# Mutating a minibinder against an HTH LytTR-type domain

The target was an HTH LytTR-type domain-containing protein from Bacteroidota.

Target sequence: MVIDFSKQIGKKLAIVEKRKTRLIDIETITYLECDGYITTIYLINHEKIDVSKLLKQFENELTEYGFIRANHKSIVNPRFITGILATNCGKIIQINNSEIKVSRRKAFLFKIYTRN

Starting design: QRKREIMKFKSQDEVLQFFLDNLEKAYQELEKNGGKYSKEYKRDVKEIYKSFRRFLERLRRQQ

Backbone model:
Amino acid sequence: MVIDFSKQIGKKLAIVEKRKTRLIDIETITYLECDGYITTIYLINHEKIDVSKLLKQFENELTEYGFIRANHKSIVNPRFITGILATNCGKIIQINNSEIKVSRRKAFLFKIYTRN
Amino acid sequence: QRKREIMKFKSQDEVLQFFLDNLEKAYQELEKNGGKYSKEYKRDVKEIYKSFRRFLERLRRQQ
Repeated sequence: MVIDFSKQIGKKLAIVEKRKTRLIDIETITYLECDGYITTIYLINHEKIDVSKLLKQFENELTEYGFIRANHKSIVNPRFITGILATNCGKIIQINNSEIKVSRRKAFLFKIYTRN
Repeated sequence: QRKREIMKFKSQDEVLQFFLDNLEKAYQELEKNGGKYSKEYKRDVKEIYKSFRRFLERLRRQQ
């Protein structure tokens, strides 16, 4: 059976952009990346939204939707991960034509078991 | 002689199962050998495992 996510009641994330509340369909978010207290939300259509909100606050809101903290600067939506690279220097997530490094603390989530 | 291993995913279900498998293995390791790990690592594994399991349960109920 194929799960039709378009038939679910869409879950929205409310953000404040230029003093307006904007609702974002959580299922369109590919990953988030912070620079200090500005967090950039990357959408599937390649739109970027800058929000004055800490990555930790987004993490608290998005964890129930399966989002995973990959490192100190990034949260990823597993639904958009296309691959994992294992390198000498650690793991790299391939997501929506971007690459995100996995921190050592999170490496346990990304182990590759290629012989089974 | 650089070695790279690549895992590519064919579906969202494959990705979700990949993370569930890693979380279950990490959680089982803590039950057997928790004393080898820091408090922070143990907290991370337990919290992520619980939240990810709840997420998967909700997805299954919505089909």

The 63-residue binder paired its short strand with the backbone of target Thr82, Ile84 and Ala86. Its first helix covered a hydrophobic patch including target Pro78, Leu109 and Phe110, while its second ran from target Arg105 to the Glu64–Gly66 loop. All structures and binding effects here were computed, not measured.

## K25F + F52Q

Binder Lys25 lay against target Tyr113, and binder Phe52 against target Gly66 and Ile68. With both mutated, predicted binding dropped. Phe25 only grazed target Lys111, and Gln52 traded its packing for a hydrogen bond to the target's Phe67 backbone, probably poor compensation for an aromatic ring.

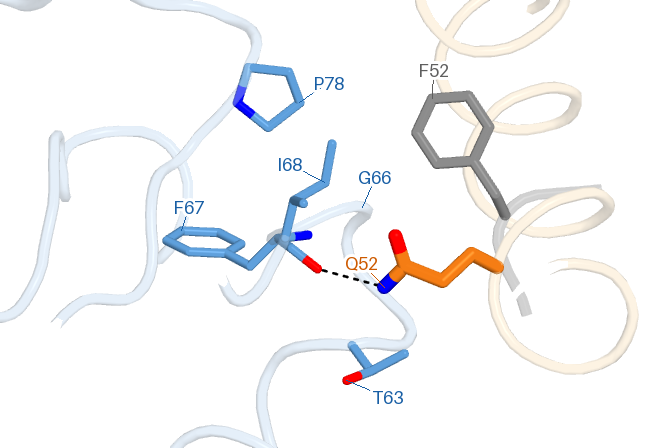
F52Q near target Gly66, Phe67 and Ile68, with the old side chain gray, the new one orange and target residues blue. These views use one predicted model apiece and draw its polar contacts as dashes; a bond that most other predictions lack is treated as absent in the text.

## L23W + D44E + F55L

Binder Leu23 touched target Leu109, Asp44 paired with target Arg105, and Phe55 covered target Glu64–Gly66. Swapped into the current lead, these mutations severely impaired modelled binding. Glu44 formed a salt bridge with target Lys106, but Trp23 and Leu55 hardly reached the target. Lost hydrophobic packing was the likely cost.

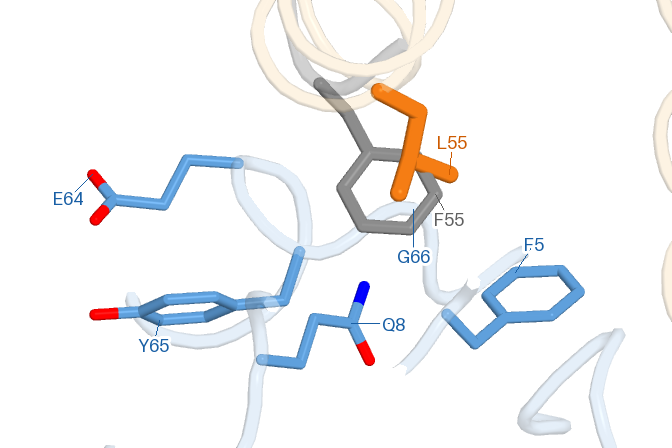
F55L beside target Glu64, Tyr65 and Gly66.

## K25Q + Q62L

Binder Lys25 rested on target Tyr113, while Gln62 skimmed target Gln8. This candidate gave predicted affinity parity and was not kept. Gln25 still met the tyrosine, suggesting that the contact needed no positive charge, and Leu62 remained peripheral.

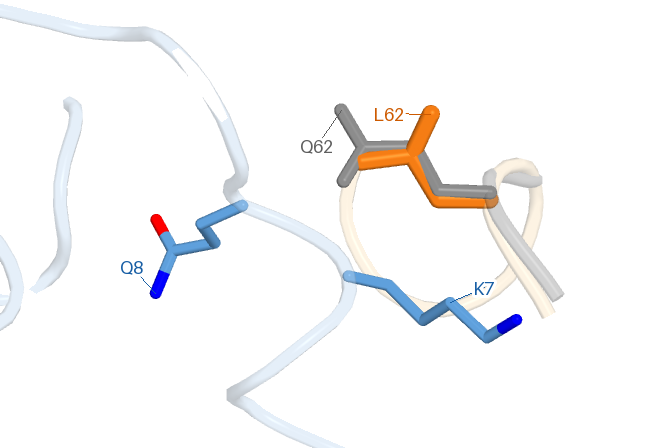
Q62L near target Lys7 and Gln8.

## I6V + F19Y + S51R

Binder Ile6 touched target Leu85, and Ser51 grazed target Thr63. Binder Phe19 sat among target Ile68, Pro78, Ile81, Leu109 and Phe110. The candidate would presumably bind far more weakly than the current lead. Val6 kept its contact and Arg51 packed against Thr63, but Tyr19 retained only Ile68 and Leu109. Its hydroxyl may have been ill-suited to this nonpolar pocket.

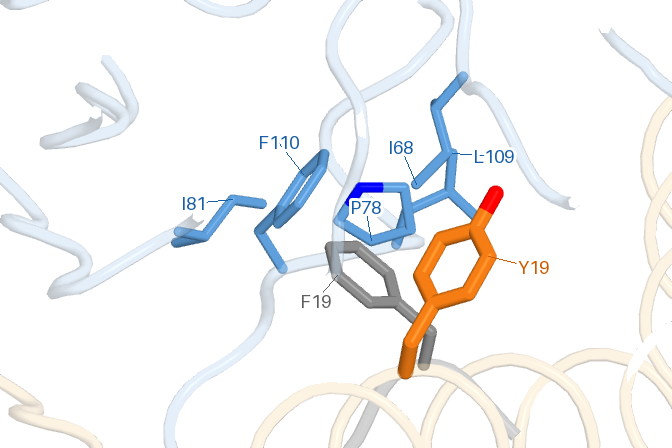
F19Y among target Ile68, Pro78, Ile81, Leu109 and Phe110.

## E5I + D44E

Binder Glu5 made a backbone hydrogen bond with target Ala86, and Asp44 a salt bridge with target Arg105. One would expect this candidate to bind more tightly, and it became the current lead. Ile5 packed on target Leu85, while the longer Glu44 reached both target Arg105 and Lys106. Binder Lys3 also settled against target Leu85 and Thr87. Either mutation could have helped, and the earlier loss with D44E probably came from its companions.

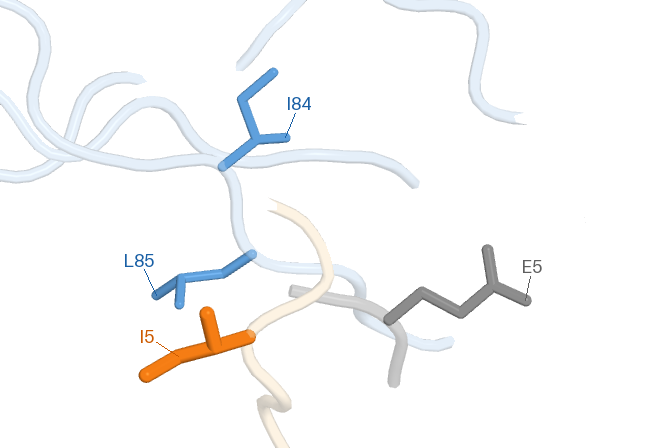
E5I near target Ile84 and Leu85, with the old binder laid onto the new pose.

## Q12W + F18Y + N22K

Binder Gln12 hydrogen-bonded to target Arg79, and Phe18 touched target Ile84, Phe110 and Ile112. Binder Asn22 hydrogen-bonded to the backbone of target Leu109 and Lys111. When these mutations were tried, binding fell steeply in the model. Trp12 and Lys22 kept some packing but none of those hydrogen bonds, and Tyr18 lost Ile112. Losing the small amide's backbone bonds plausibly contributed.

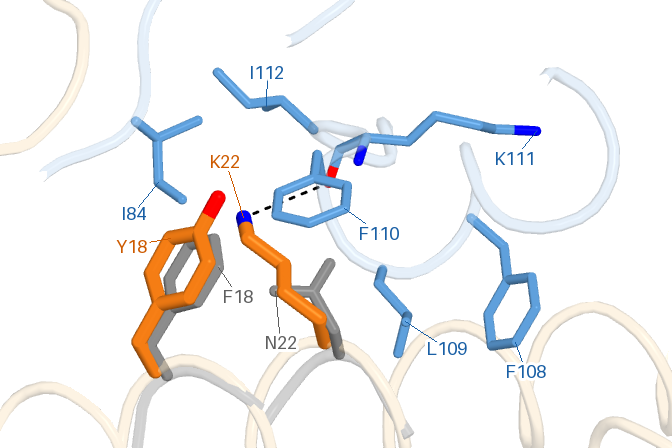
N22K and F18Y beside target Ile84 and Phe108–Ile112.

## N22H + K25L + E44K

Binder Asn22 gripped the target backbone, Lys25 touched target Tyr113, and Glu44 bridged target Arg105 and Lys106. Introducing these mutations impaired predicted binding. His22 packed broadly but kept only the bond to target Lys111, and Leu25 stayed on Tyr113. Lys44 placed a positive charge near Arg105, probably turning attraction into repulsion.

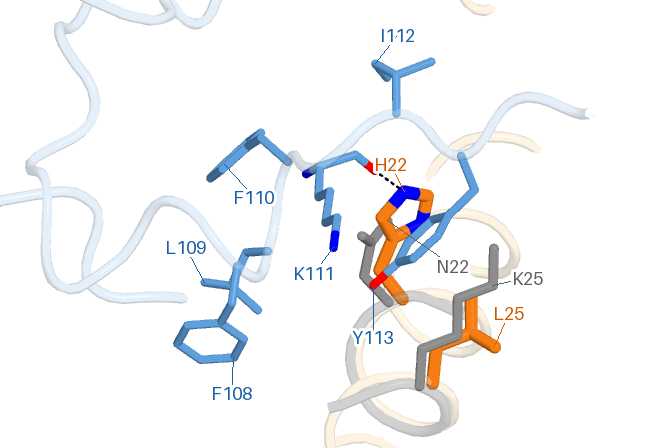
N22H and K25L along target Phe108–Tyr113.

## F19I + L59W + Q62E

Binder Phe19 occupied the hydrophobic pocket, while Leu59 and Gln62 brushed target Arg79 and Lys11, respectively. The result was a predicted affinity gain, making this the current lead. Ile19 touched only target Ile68 and Phe110, and Trp59 remained marginal. Glu62 formed a salt bridge with Lys11, although it lay near target Glu27. Binder Val15 and Phe55 now reached Arg79, so repacking or the new charge pair might explain the gain.

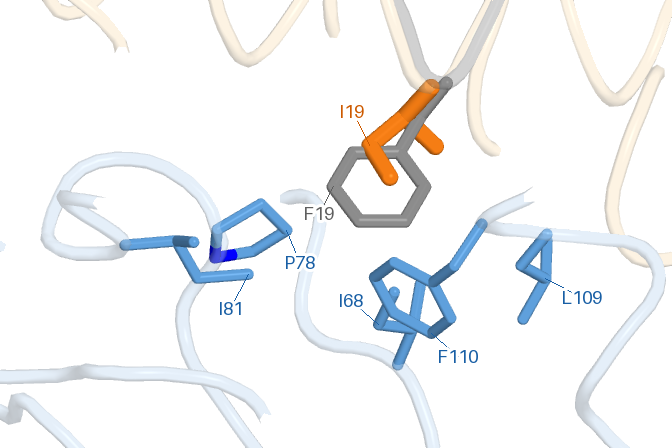
F19I with target Ile68, Pro78, Ile81, Leu109 and Phe110.

## Q12Y + F52Y

Binder Gln12 lay on target Arg79, and Phe52 on target Gly66, Ile68 and Pro78. Binding would presumably be on par with the current lead, which stayed. Tyr12 added target Phe80, whereas Tyr52 kept only Gly66. The effects may have offset each other, or both been small.

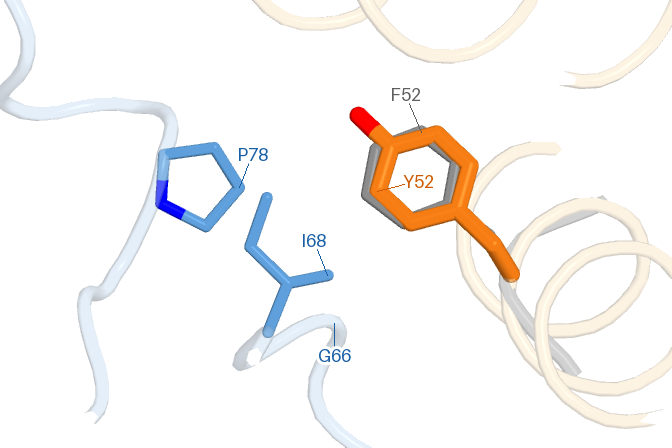
F52Y near target Gly66, Ile68 and Pro78.

## R2T + L16Y + N22E

Binder Arg2 skimmed target Ala86–Asn88, Leu16 touched target Pro78 and Arg79, and Asn22 nestled against target Leu109–Lys111. One would expect this candidate to bind more weakly. Thr2 and Tyr16 kept their predecessors' contacts. Glu22 still bonded to the Lys111 backbone but packed only on Leu109, and binder Ile19 lost target Phe110, suggesting a looser first helix.

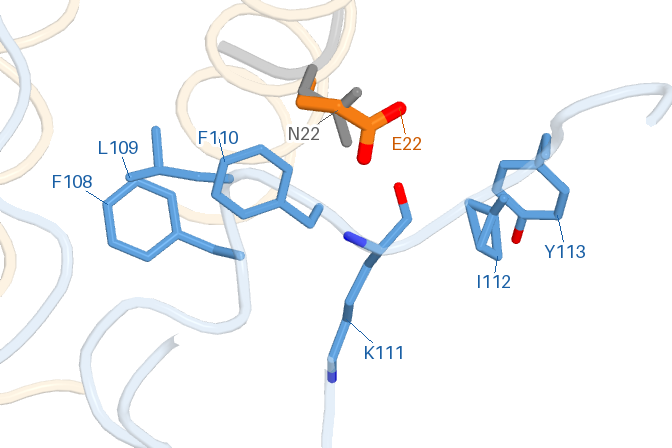
N22E along target Phe108–Tyr113.

## K3W + I6L + E40D

Binder Lys3 touched target Leu85, Thr87 and Ile92 and paired with target Glu99. Binder Ile6 packed widely around target Ile84, while Glu40 grazed target Arg105. With these mutations, modelled binding held steady and the current lead remained. Trp3 lay on target Ala86–Asn88, Leu6 kept only Leu85, and Asp40 stayed marginal. The backbone bond to Ala86 passed from binder Arg4 to Ile5, suggesting an adaptable strand.

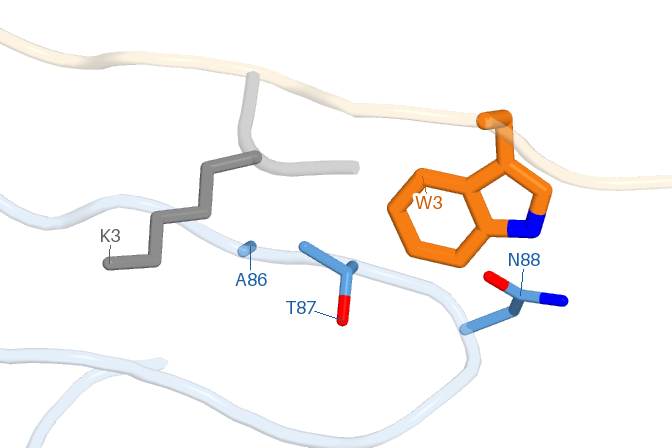
K3W near target Ala86, Thr87 and Asn88, with the old binder laid onto the new pose.

## R2N + K25R + S51T

Binder Arg2 grazed target Ala86–Asn88, Lys25 touched target Tyr113, and Ser51 hydrogen-bonded to the target's Thr63 backbone. Swapped in, these mutations did not appreciably alter predicted binding and were dropped. Asn2 stayed peripheral and Arg25 kept Tyr113. Thr51 packed on Thr63 instead, so that hydrogen bond seemed dispensable.

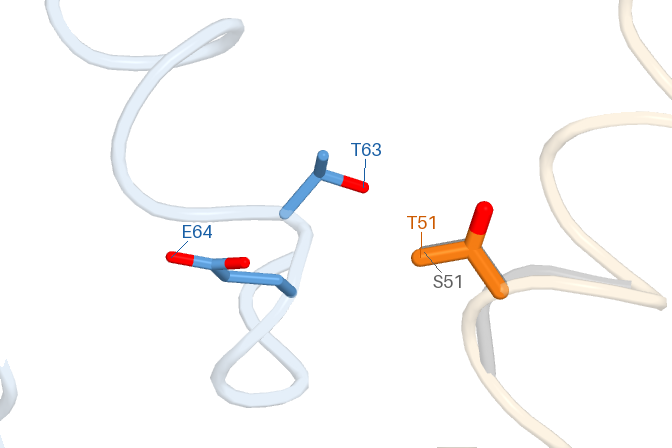
S51T beside target Thr63 and Glu64.

## M7R + K8Y + Q12E

Binder Met7 touched target Ile84 and Ile112, Lys8 skimmed target Thr82 and Gly83, and Gln12 lay on target Arg79. Computed affinity was at parity, leaving the current lead in place. Arg7 preserved the packing, probably through its aliphatic stem, and the backbone bond to Ile84. Tyr8 added little. Glu12 formed a salt bridge with Arg79, but binder Val15 and Phe55 lost that arginine.

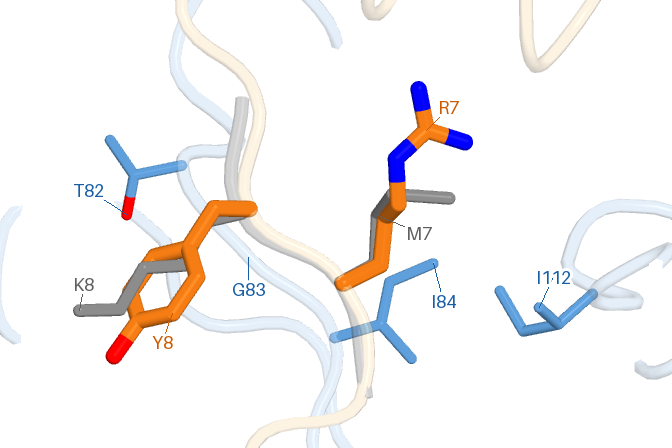
M7R and K8Y near target Thr82, Gly83, Ile84 and Ile112.

## F9N + N22I + F55E

Binder Phe9 covered target Ile81–Ile84, Asn22 bonded to the target's Lys111 backbone, and Phe55 touched target Tyr65, Gly66 and Arg79. This candidate would presumably bind far more weakly. It could not be placed on the target with confidence, so its contacts were unknown. Removing two aromatic rings and an amide may have weakened three anchors at once.

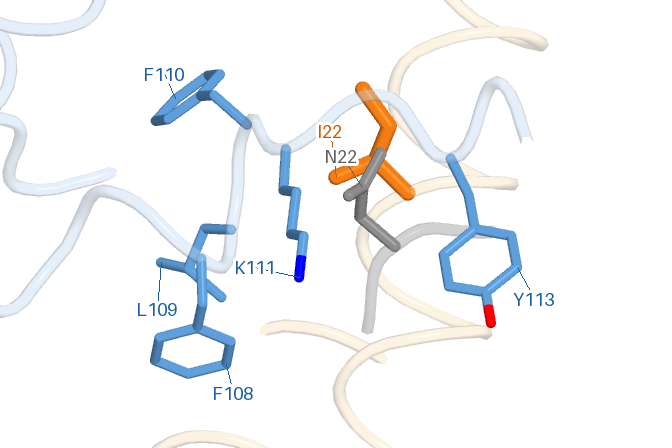
N22I with target Phe108–Lys111 and Tyr113.

## I19V + N22M

Binder Ile19 touched target Ile68 and Phe110, and Asn22 sat against target Leu109–Lys111. One would expect looser binding than with the current lead. Val19 only grazed target Pro78, while Met22 touched target Leu109 and Tyr113 without a hydrogen bond. Valine was probably too short for the pocket, though the lost bond could also have mattered.

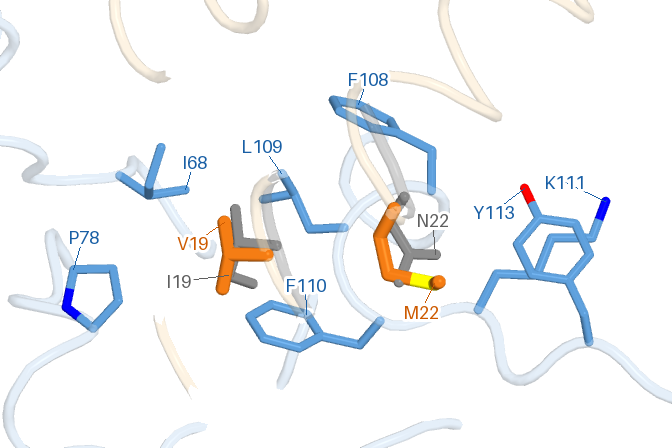
N22M and I19V near target Ile68, Pro78, Leu109, Phe110 and Tyr113.

## R4F + Q12I

Binder Arg4 made a backbone bond with target Ala86, and Gln12 rested on target Arg79. When this pair was tried, predicted binding held level, and the current lead stood. Both contacts survived, consistent with neither depending on the original side chain.

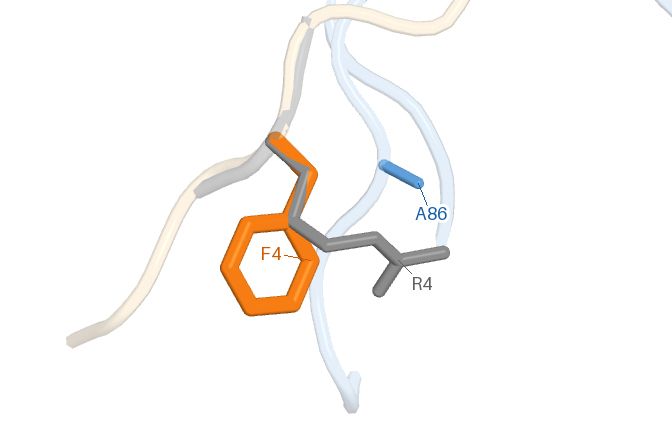
R4F beside target Ala86.

## K3D + I5G + K8F

Binder Lys3 paired with target Glu99, Ile5 packed on target Leu85, and Lys8 skimmed target Thr82 and Gly83. These mutations left modelled binding essentially unchanged and were not kept. Asp3 found a salt bridge with target Lys91, Gly5 bonded to the target's Ala86 backbone, and Phe8 stayed marginal. The strand apparently compensated by rearranging, so Ile5 did not seem essential.

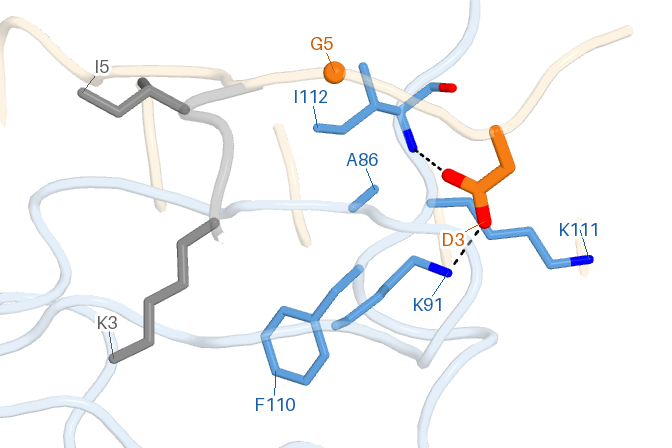
K3D and I5G near target Ala86, Lys91 and Phe110–Ile112, with the old binder laid onto the new pose.

## What the predictions favor

The best design carried E5I + F19I + D44E + L59W + Q62E. It had a confidently modelled interface and was predicted to bind better than the start.

Final design: QRKRIIMKFKSQDEVLQFILDNLEKAYQELEKNGGKYSKEYKREVKEIYKSFRRFLERWRREQ

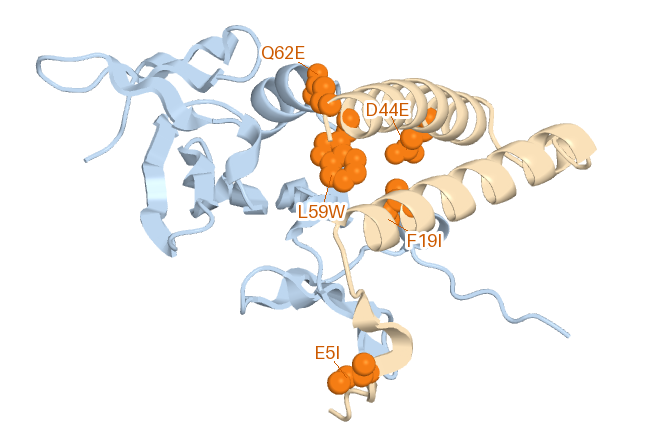
The whole final complex, with the target pale blue, the binder pale orange and side chains that differ from the start as orange spheres.

Because mutations always came in groups, preferences at single positions remain inferences. The predictions favor a binder strand paired with target Thr82–Ala86, with Phe9 covering target Ile81–Ile84. Side chains nearer the binder's N-terminus could vary considerably.

On the binder's first helix, they favor nonpolar Phe18 and Leu23, and isoleucine or phenylalanine at position 19, facing target Ile68 and Phe110. Asparagine suited position 22, where it hydrogen-bonded to the target's Lys111 backbone; every candidate replacing it was predicted to bind worse. On the second helix, they favor an aromatic ring at 52, phenylalanine at 55 over target Tyr65 and Gly66, and glutamate at 44 facing target Arg105 and Lys106. Glutamate at 62, near target Lys11, may also help.

The binder changes to avoid, on these predictions, are tyrosine or valine at 19, tryptophan at 23, a positive charge at 44, and removal of the rings at 9, 52 or 55.